Interviewer: A lone tryptophan stands out in this largely helical, acid-rich site on a ferritin Dps family protein from Sulfobacillus.

The target sequence is: MSLRATRIEMPASTREQVVTLLNQRVAEVTDVWMQIKLAHWNVRGPHFQAYHTLFDTLADHLLEAQDALAERAATLGGEAGMPLGQMAQMANGPTWPMGVRQDRQVIILVADRLSHIANRIRQDIDETAAWGDAGTADLLTEISRQLDHDLWLVEAHGEA

The starting minibinder, 68 residues long, is: SMLEDDLEFDEEKFARLKAKRESSLEKAKTAGGGKREELEALAVFLERRMIRVARRIRKVKVRIAEQQ

This is the structural model for those sequences.
């Protein structure tokens, strides 16, 4: 057992499963955050001002999600997060195609990345609830609400 | 505006976190042993999240004020 001792009465096997899932999502959320920053820094075109601001807001939400996931893992006795090189190895989503800066293309890439992580976290809600960790399922529900709202905003911008 | 949408969403999020924290503390009053500690740990976690959301709400309000 690699967990630190805790007075929380949740089985150690459950806490190990949840911590593993949370750390995987820390890596994935961090990867998406970096890709949104790439979009934020590099976007050009007629929608520059709107997209520049939108992507900055999305990045703030992803950083908040990252921190919440990591702190929950630590609360359950886990070691939260991992070094950046390992995060890169653990991230399973699409990679960012360097050189793409046209706003119409960038917004599609952003929508795809948000959709990917949103769908992963939505599935995690049911799994963590089934494992008996309602606190983590609730956290993931809140993150899912944020990501769904953000995706809706991105998709609305892309339709113009 | 996007900033006003952000503010509204964040204020609703803060309210949900506050209610969940209060519910966890209420349940802890009648819980025993490790369950009480679990509920109290969840309340501490929720409070930390509330603090972060409150700071973001302040930042968004400042940005909205700068546009006026």
């Amino acid at each position: 057992m690699s967990l630190r001792a805790t007075r929380i009465e949740m089985p150690a096997s459950t806490r190990e499963q949840v911590v593993t899932l949370l750390n995987q999502r820390v890596a994935e959320v961090t990867d998406v955050w970096m890709q949104i920053k790439l979009a934020h820094w590099n976007v050009r075109g007629p929608h520059f001002q709107a997209y520049h601001t939108l992507f900055d807001t999305l990045a703030d939400h992803l950083l908040e999600a990252q921190d919440a996931l990591a702190e929950r893992a630590a609360t359950l006795g886990g070691e939260a997060g991992m070094p950046l090189g390992q995060m890169a190895q653990m991230a399973n989503g699409p990679t960012w195609p360097m050189g793409v800066r046209q706003d119409r293309q960038v917004i599609i890439l952003v929508a795809d990345r948000l959709s990917h992580i949103a769908n992963r976290i939505r599935q995690d809600i049911d799994e963590t609830a089934a494992w008996g960790d309602a606190g983590t399922a609730d956290l993931l529900t809140e993150i899912s609400r944020q990501l769904d709202h953000d995706l809706w905003l991105v998709e609305a911008h892309g339709e113009a | 505006s996007m900033l006003e949408d952000d503010l509204e969403f964040d204020e609703e999020k803060f309210a949900r976190l506050k209610a969940k924290r209060e519910s966890s503390l209420e349940k802890a009053k009648t819980a025993g042993g490790g369950k009480r500690e679990e509920l109290e740990a969840l309340a501490v976690f929720l409070e930390r999240r509330m603090i972060r959301v409150a700071r973001r709400i302040r930042k968004v309000k400042v940005r909205i004020a700068e546009q006026q």

How should we read the comparisons between its variants?

Designer: Every structure here is a computed model, and every effect on binding is an estimate that no experiment has checked. Each step is compared with the parent sequence, meaning the best design up to that point.

Interviewer: What does Lys13Arg do in the binder's first helix?

Designer: Its predicted effect is negative. Lys13 forms a salt bridge with target Glu64, and with arginine the binder cannot be placed reliably. Both side chains are positive, so arginine's larger, flatter tip may be the difficulty. The parent sequence keeps lysine.

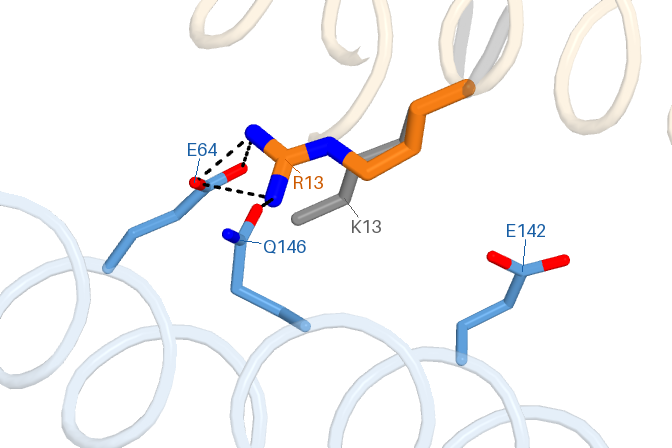
Lys13Arg is shown with the old side chain in gray, the new one in orange, and target Glu64, Glu142 and Gln146 in blue. Dashes in these pictures mark polar contacts in a single prediction; a bond that most other predictions lack is treated as absent in the text.

Interviewer: And Arg56Asn, in the second helix?

Designer: The predicted effect is negative, so the swap is dropped. Arg56 rests against target His61 and pairs with Glu64, whereas the variant has no dependable binding arrangement. A short, polar asparagine may be a poor cover for that patch.

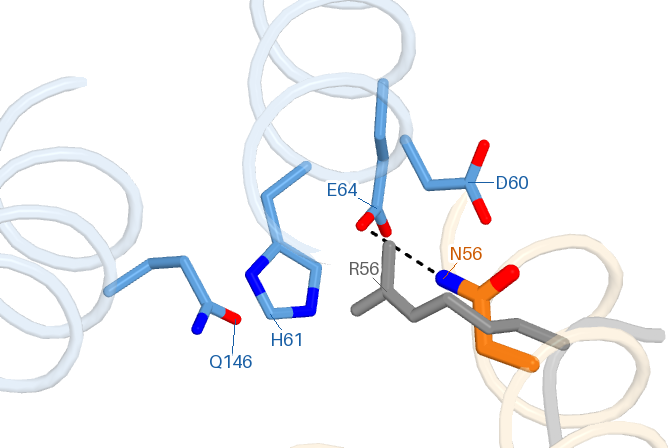
Arg56Asn appears beside target Asp60, His61, Glu64 and Gln146.

Interviewer: What about Lys13His together with Arg16Tyr, both in the first helix?

Designer: That pair has a strongly negative predicted effect and is set aside. Lys13 bridges to target Glu64, while Arg16 bridges to target Glu142 and lies against Arg145. The variant's placement is uncertain. Removing positive charges opposite acidic residues is a plausible cause, though neither swap can be blamed separately.

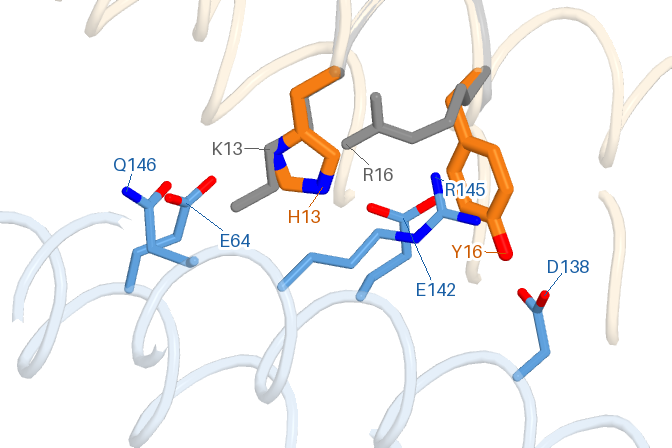
Lys13His and Arg16Tyr are laid onto the earlier design's pose, near target Glu64, Glu142 and Arg145.

Interviewer: How does Arg56Ile fare?

Designer: The predicted effect is positive, and Ile56 enters the parent sequence. It gives up arginine's salt bridge but nestles against target Asp60, His61 and Glu64, while binder Arg49 picks up a bridge to Glu64. Charged residues have carbon-rich stems, which probably suit isoleucine better than asparagine. Elsewhere, binder Leu3 meets target Thr53, and binder Asp6 comes close to the similarly charged target Asp150.

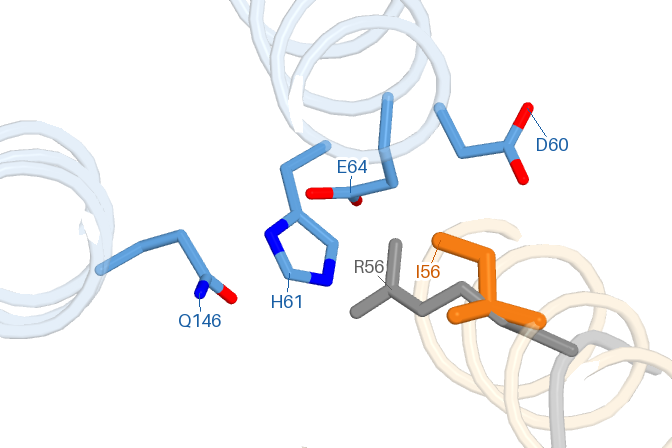
Arg56Ile is drawn with target Asp60, His61, Glu64 and Gln146.

Interviewer: What happens with Asp6Ile, in the first helix?

Designer: This step is positive in the predictions and carries forward. Asp6 hydrogen-bonds to target His61 but sits near the negative charge of Asp150. Isoleucine instead contacts target Thr57 and Leu153. Less repulsion and more hydrophobic contact probably outweigh the losses, which include binder Met2's contact with target Leu153 and binder Lys59's bridge to target Asp56.

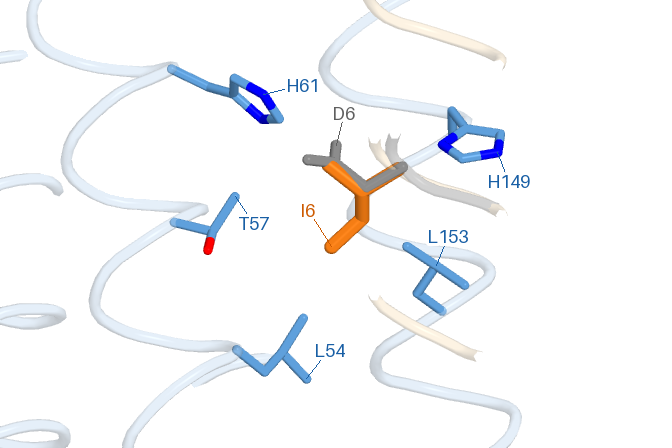
Asp6Ile is shown among target Leu54, Thr57, His61 and Leu153.

Interviewer: In the same helix, what comes of Met2Glu with Asp10Asn?

Designer: A negative predicted effect, so neither stays. Met2 lies against target Leu54 and His157, while glutamate offers only a hydrogen bond to His157. Asn10 preserves aspartate's hydrogen bond to target His61 but loses the close fit against it. Lost nonpolar contact at position 2 may matter, although this pair cannot establish that.

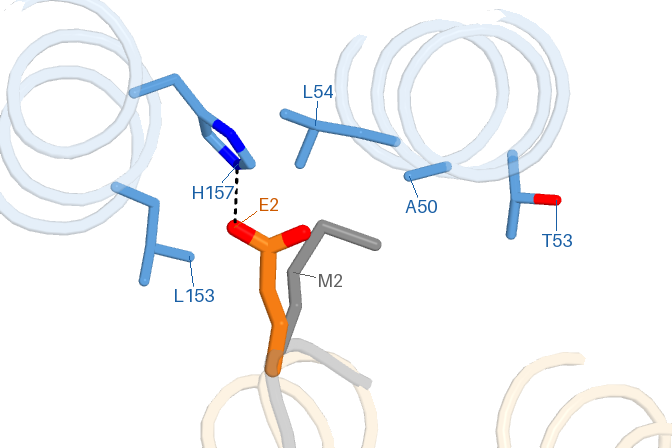
Met2Glu appears with target Thr53, Leu54, Leu153 and His157.

Interviewer: And Met2Trp with Asp5Tyr?

Designer: The predicted effect is neutral, leaving the parent sequence unchanged. Trp2 retains the contacts with target Leu54 and His157 and adds Thr53. Tyr5 settles against target Trp152, the site's tryptophan, and Leu153, both of which Asp5 only grazes. The contacts don't explain why this extra coverage brings no gain.

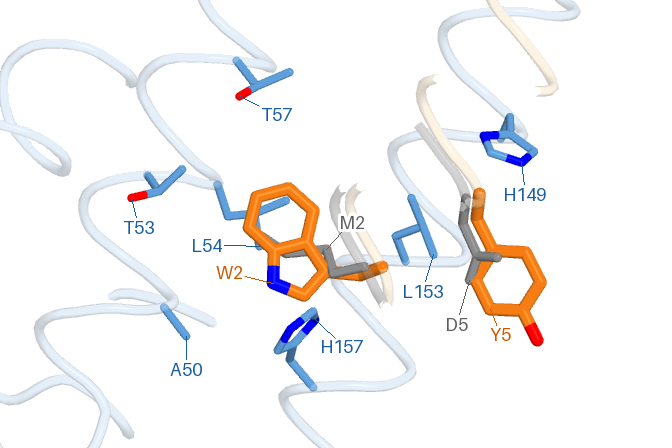
Met2Trp and Asp5Tyr are drawn near target Thr53, Leu54, Leu153 and His157.

Interviewer: Suppose Met2Ile is combined with Arg52Lys, in the second helix.

Designer: The combination is predicted to be neutral and isn't kept. Ile2 adds target Leu153 to methionine's contacts. Arg52 bridges to target Glu64 and Glu71, whereas lysine pairs with Asp67. Each swap preserves the side chain's general character, so both may be tolerated, or their effects may cancel.

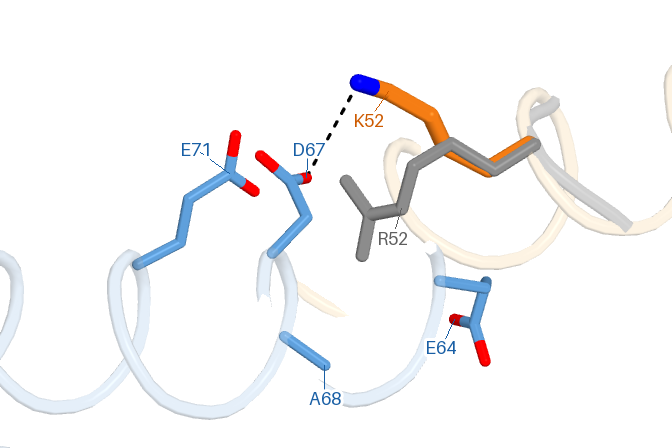
Arg52Lys is shown beside target Glu64, Asp67, Ala68 and Glu71.

Interviewer: What does Asp10Ser do alone?

Designer: Its predicted effect is negligible, and Asp10 stays. Serine loses the hydrogen bond to target His61 and finds no stable partner. Meanwhile, binder Arg52 switches its bridging to target Asp67, and binder Lys59 pairs with target Asp56. The His61 bond appears dispensable in this setting.

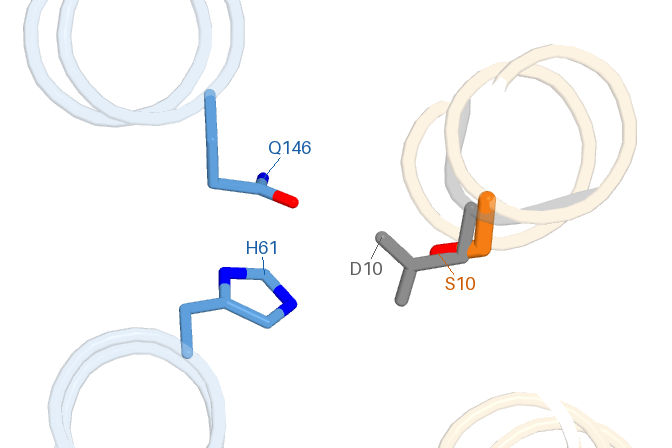
Asp10Ser appears with target His61 and Gln146.

Interviewer: How about Lys35Glu, a charge reversal early in the second helix?

Designer: It comes out neutral in the predictions and isn't retained. Lys35 only brushes Glu9 in a target loop, and glutamate makes no lasting contact. This side chain is probably too peripheral for its charge to count for much.

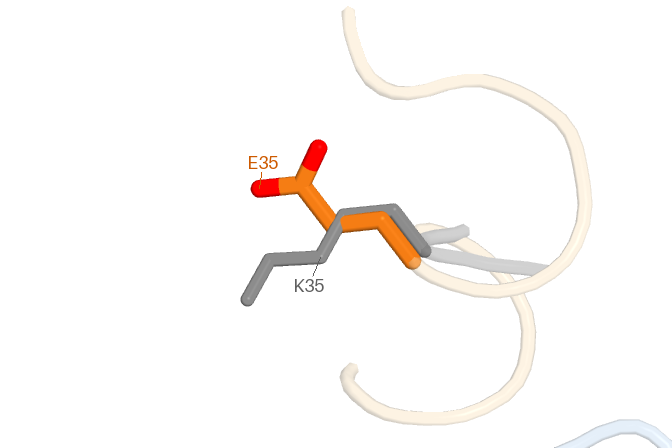
Lys35Glu is shown with no target residue near enough to draw.

Interviewer: What follows from Asp5Glu in the first helix and Leu46Asn in the second?

Designer: The predicted effect is positive, and both join the parent sequence. Glutamate is one carbon longer than aspartate, and here it rests against target Trp152, which Asp5 scarcely reaches. Position 46 has no persistent target contact before or after. Binder Lys20 also gains contact with target Glu142, and binder Lys59 bridges to target Asp56. The longer reach may help, but the two swaps aren't separated.

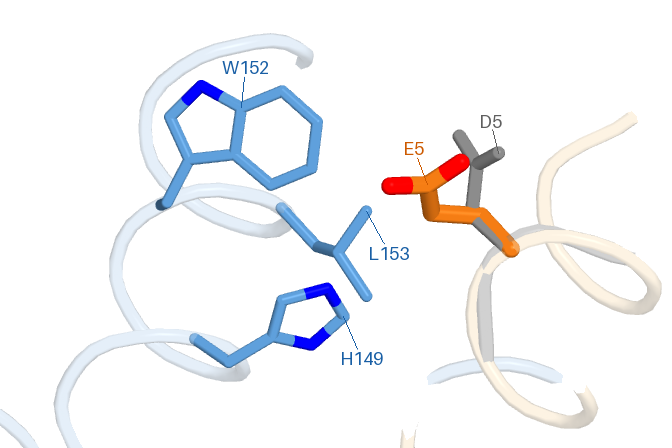
Asp5Glu is drawn beside target His149, Trp152 and Leu153.

Interviewer: And Met2Trp by itself?

Designer: The predicted effect is neutral, so methionine remains. Either side chain touches target Thr53, Leu54 and His157, and with tryptophan, binder Leu3 and Lys59 lose contacts. The patch seems to accept a large ring without rewarding it.

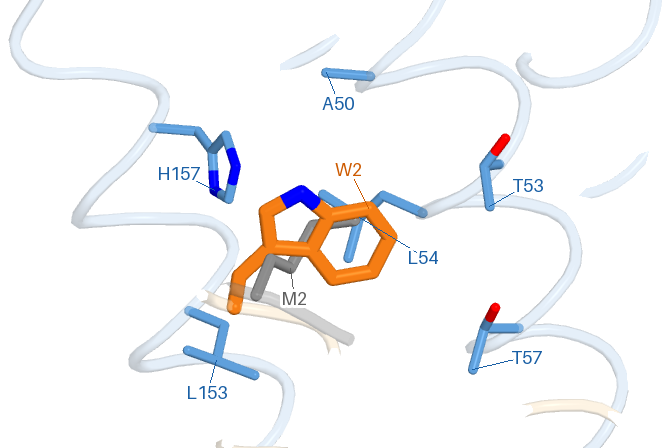
Met2Trp appears among target Thr53, Leu54, Leu153 and His157.

Interviewer: Where does Ile6Glu lead?

Designer: To a strongly negative predicted effect, so Ile6 stays. Glutamate hydrogen-bonds to target Thr57 and His61 but gives up isoleucine's contact with Leu153, and binder Asp10 loses its hold on target His61. Both acids tried here do worse than isoleucine. That suggests hydrogen bonds cannot repay the cost of putting a negative charge against this partly hydrophobic surface.

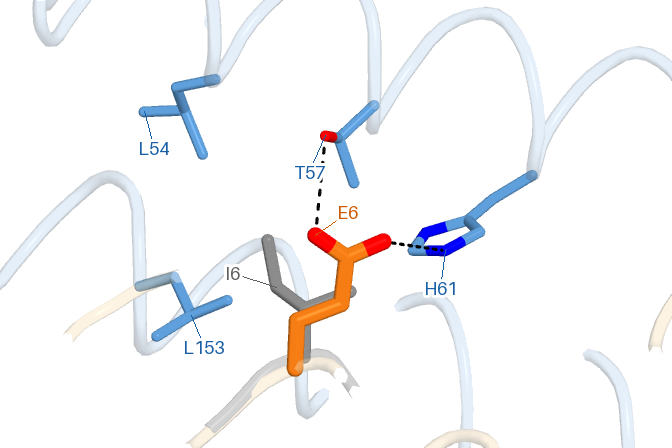
Ile6Glu is shown with target Leu54, Thr57, His61 and Leu153.

Interviewer: What about Phe45Met, in the second helix?

Designer: This swap has a positive predicted effect and is adopted. Phenylalanine touches target Ala68, Glu71, Arg72 and Leu139, while methionine keeps only Leu139. Binder Arg48 gains a salt bridge with target Glu71, although binder Glu38 approaches the like charge of target Asp133. A flexible chain may fit more comfortably than the rigid ring and leave Glu71 free to pair.

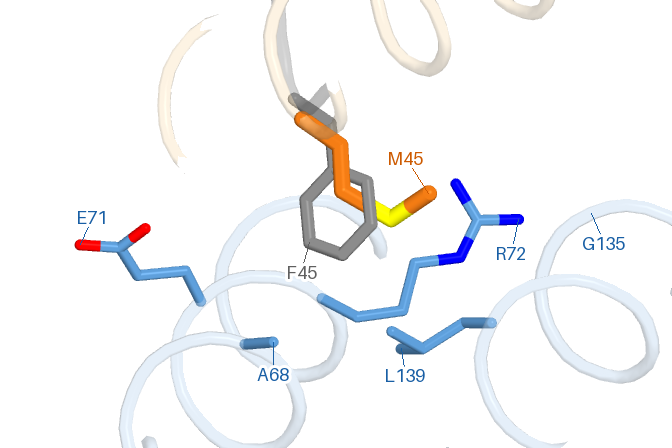
Phe45Met is drawn with target Ala68, Glu71, Arg72 and Leu139.

Interviewer: How do Lys13Leu and Lys20Leu fare together in the first helix?

Designer: Their predicted effect is strongly negative, and both lysines stay. Lys13 bridges to target Glu64 and hydrogen-bonds to Gln146, while Lys20 bridges to target Asp138 and Glu142. Neither leucine holds a target contact, and the binder shifts position. These charge pairs probably help align the helix, though each lysine's share is unknown.

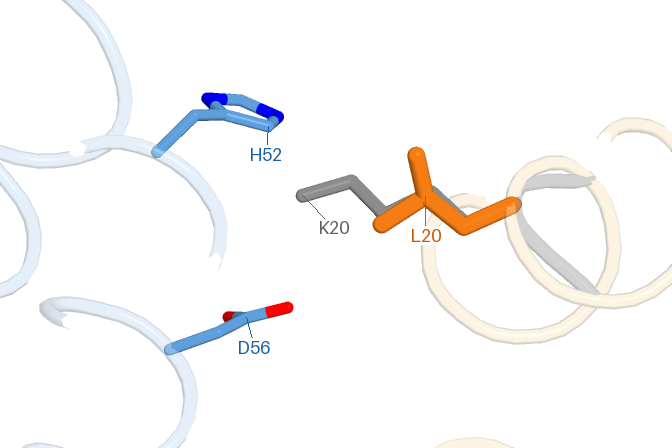
Lys20Leu is shown with the old binder laid onto the new pose, alongside target His52 and Asp56.

Interviewer: What does Arg52His change?

Designer: The predicted effect is neutral, and the parent sequence keeps arginine. Histidine still touches target Glu64 but forfeits the bridges to Glu64, Asp67 and Glu71. Binder Ile56 loses contact with target Glu64, while binder Glu38 gains a bridge to target Arg72. That gain may compensate, or arginine's bridges may contribute little.

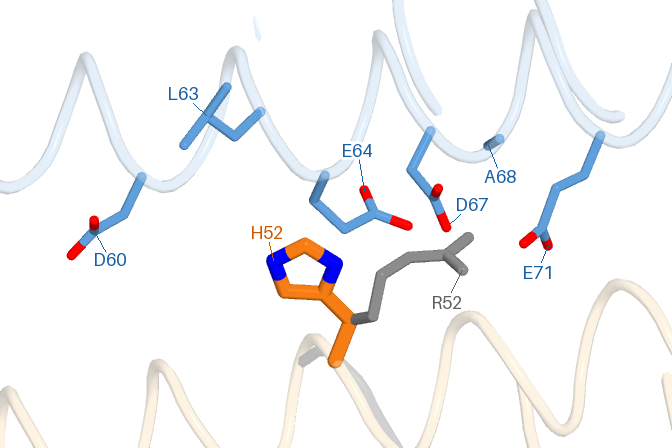
Arg52His appears near target Glu64, Asp67 and Glu71.

Interviewer: And Met45Ile?

Designer: The predictions put this step at neutral, so Met45 remains. Isoleucine contacts target Arg72 in place of Leu139, and binder Arg49 trades its snug contact with target Leu139 for a hydrogen bond to that residue's backbone. Either of these nonaromatic, hydrophobic side chains seems acceptable.

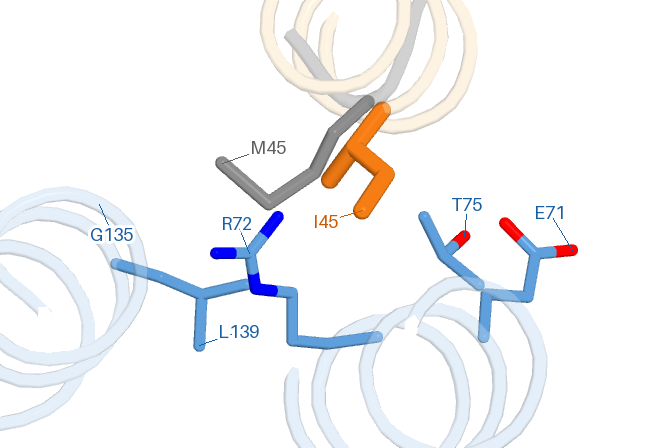
Met45Ile is drawn among target Glu71, Arg72, Thr75 and Leu139.

Interviewer: What about Lys35Gln with Lys59Arg, toward opposite ends of the second helix?

Designer: Together they have no appreciable predicted effect, and neither is carried forward. Lys35 has a backbone hydrogen bond with target Glu9, which Gln35 only skims. Arg59 preserves lysine's bridges to target Asp56 and Asp60 and fits more closely against Asp60. Elsewhere, new polar contacts may offset binder Met2 and Leu3 losing touch with target Thr53.

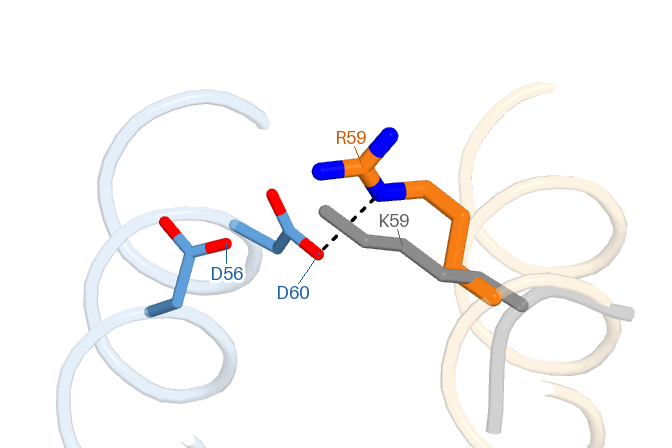
Lys59Arg is shown beside target Asp56 and Asp60.

Interviewer: Which design comes out best overall?

Designer: The one carrying Asp5Glu, Asp6Ile, Phe45Met, Leu46Asn and Arg56Ile. Relative to the start, the predicted effect is strongly positive, and the interface is modelled with confidence.

Its sequence is: SMLEEILEFDEEKFARLKAKRESSLEKAKTAGGGKREELEALAVMNERRMIRVARIIRKVKVRIAEQQ

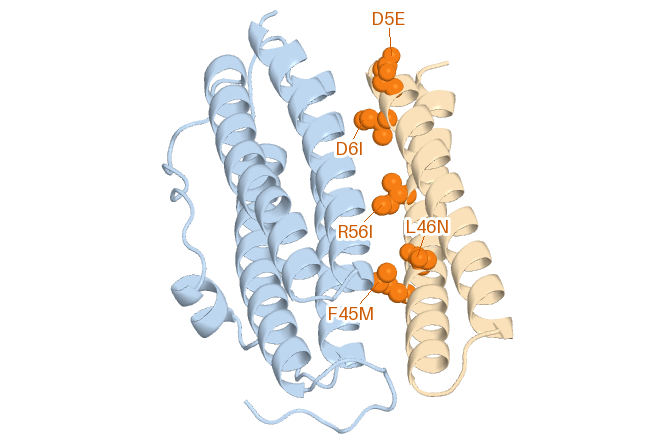
The whole final complex shows the target in pale blue and the binder in pale orange, with side chains that differ from the start as orange spheres.

Interviewer: So what does this target want from a binder?

Designer: The predictions favor compact hydrophobic side chains combined with well-placed positive charges. Isoleucine suits binder position 6, against target Thr57 and Leu153, and position 56, against target Asp60, His61 and Glu64. At position 45, near target Leu139, methionine is preferred to phenylalanine, with isoleucine about level with methionine. Binder Glu5, against target Trp152, is favored in company with binder Asn46.

They also favor keeping binder Lys13, Arg16 and Lys20 opposite target Glu64, Glu142 and Asp138, although only Lys13 is varied alone. Binder Phe9 lies against target Arg145, Gln146 and His149, and binder Arg48 and Arg49 supply salt bridges, but no swap tests them. Position 2 accepts several hydrophobic residues, and positions 10, 35 and 52 show some latitude.

The predictions argue against an acid at position 6, asparagine at 56, the pairing of Glu2 with Asn10, and stripping the first helix of its target-facing positive charges. At position 13, even arginine is predicted to be a poorer choice than lysine.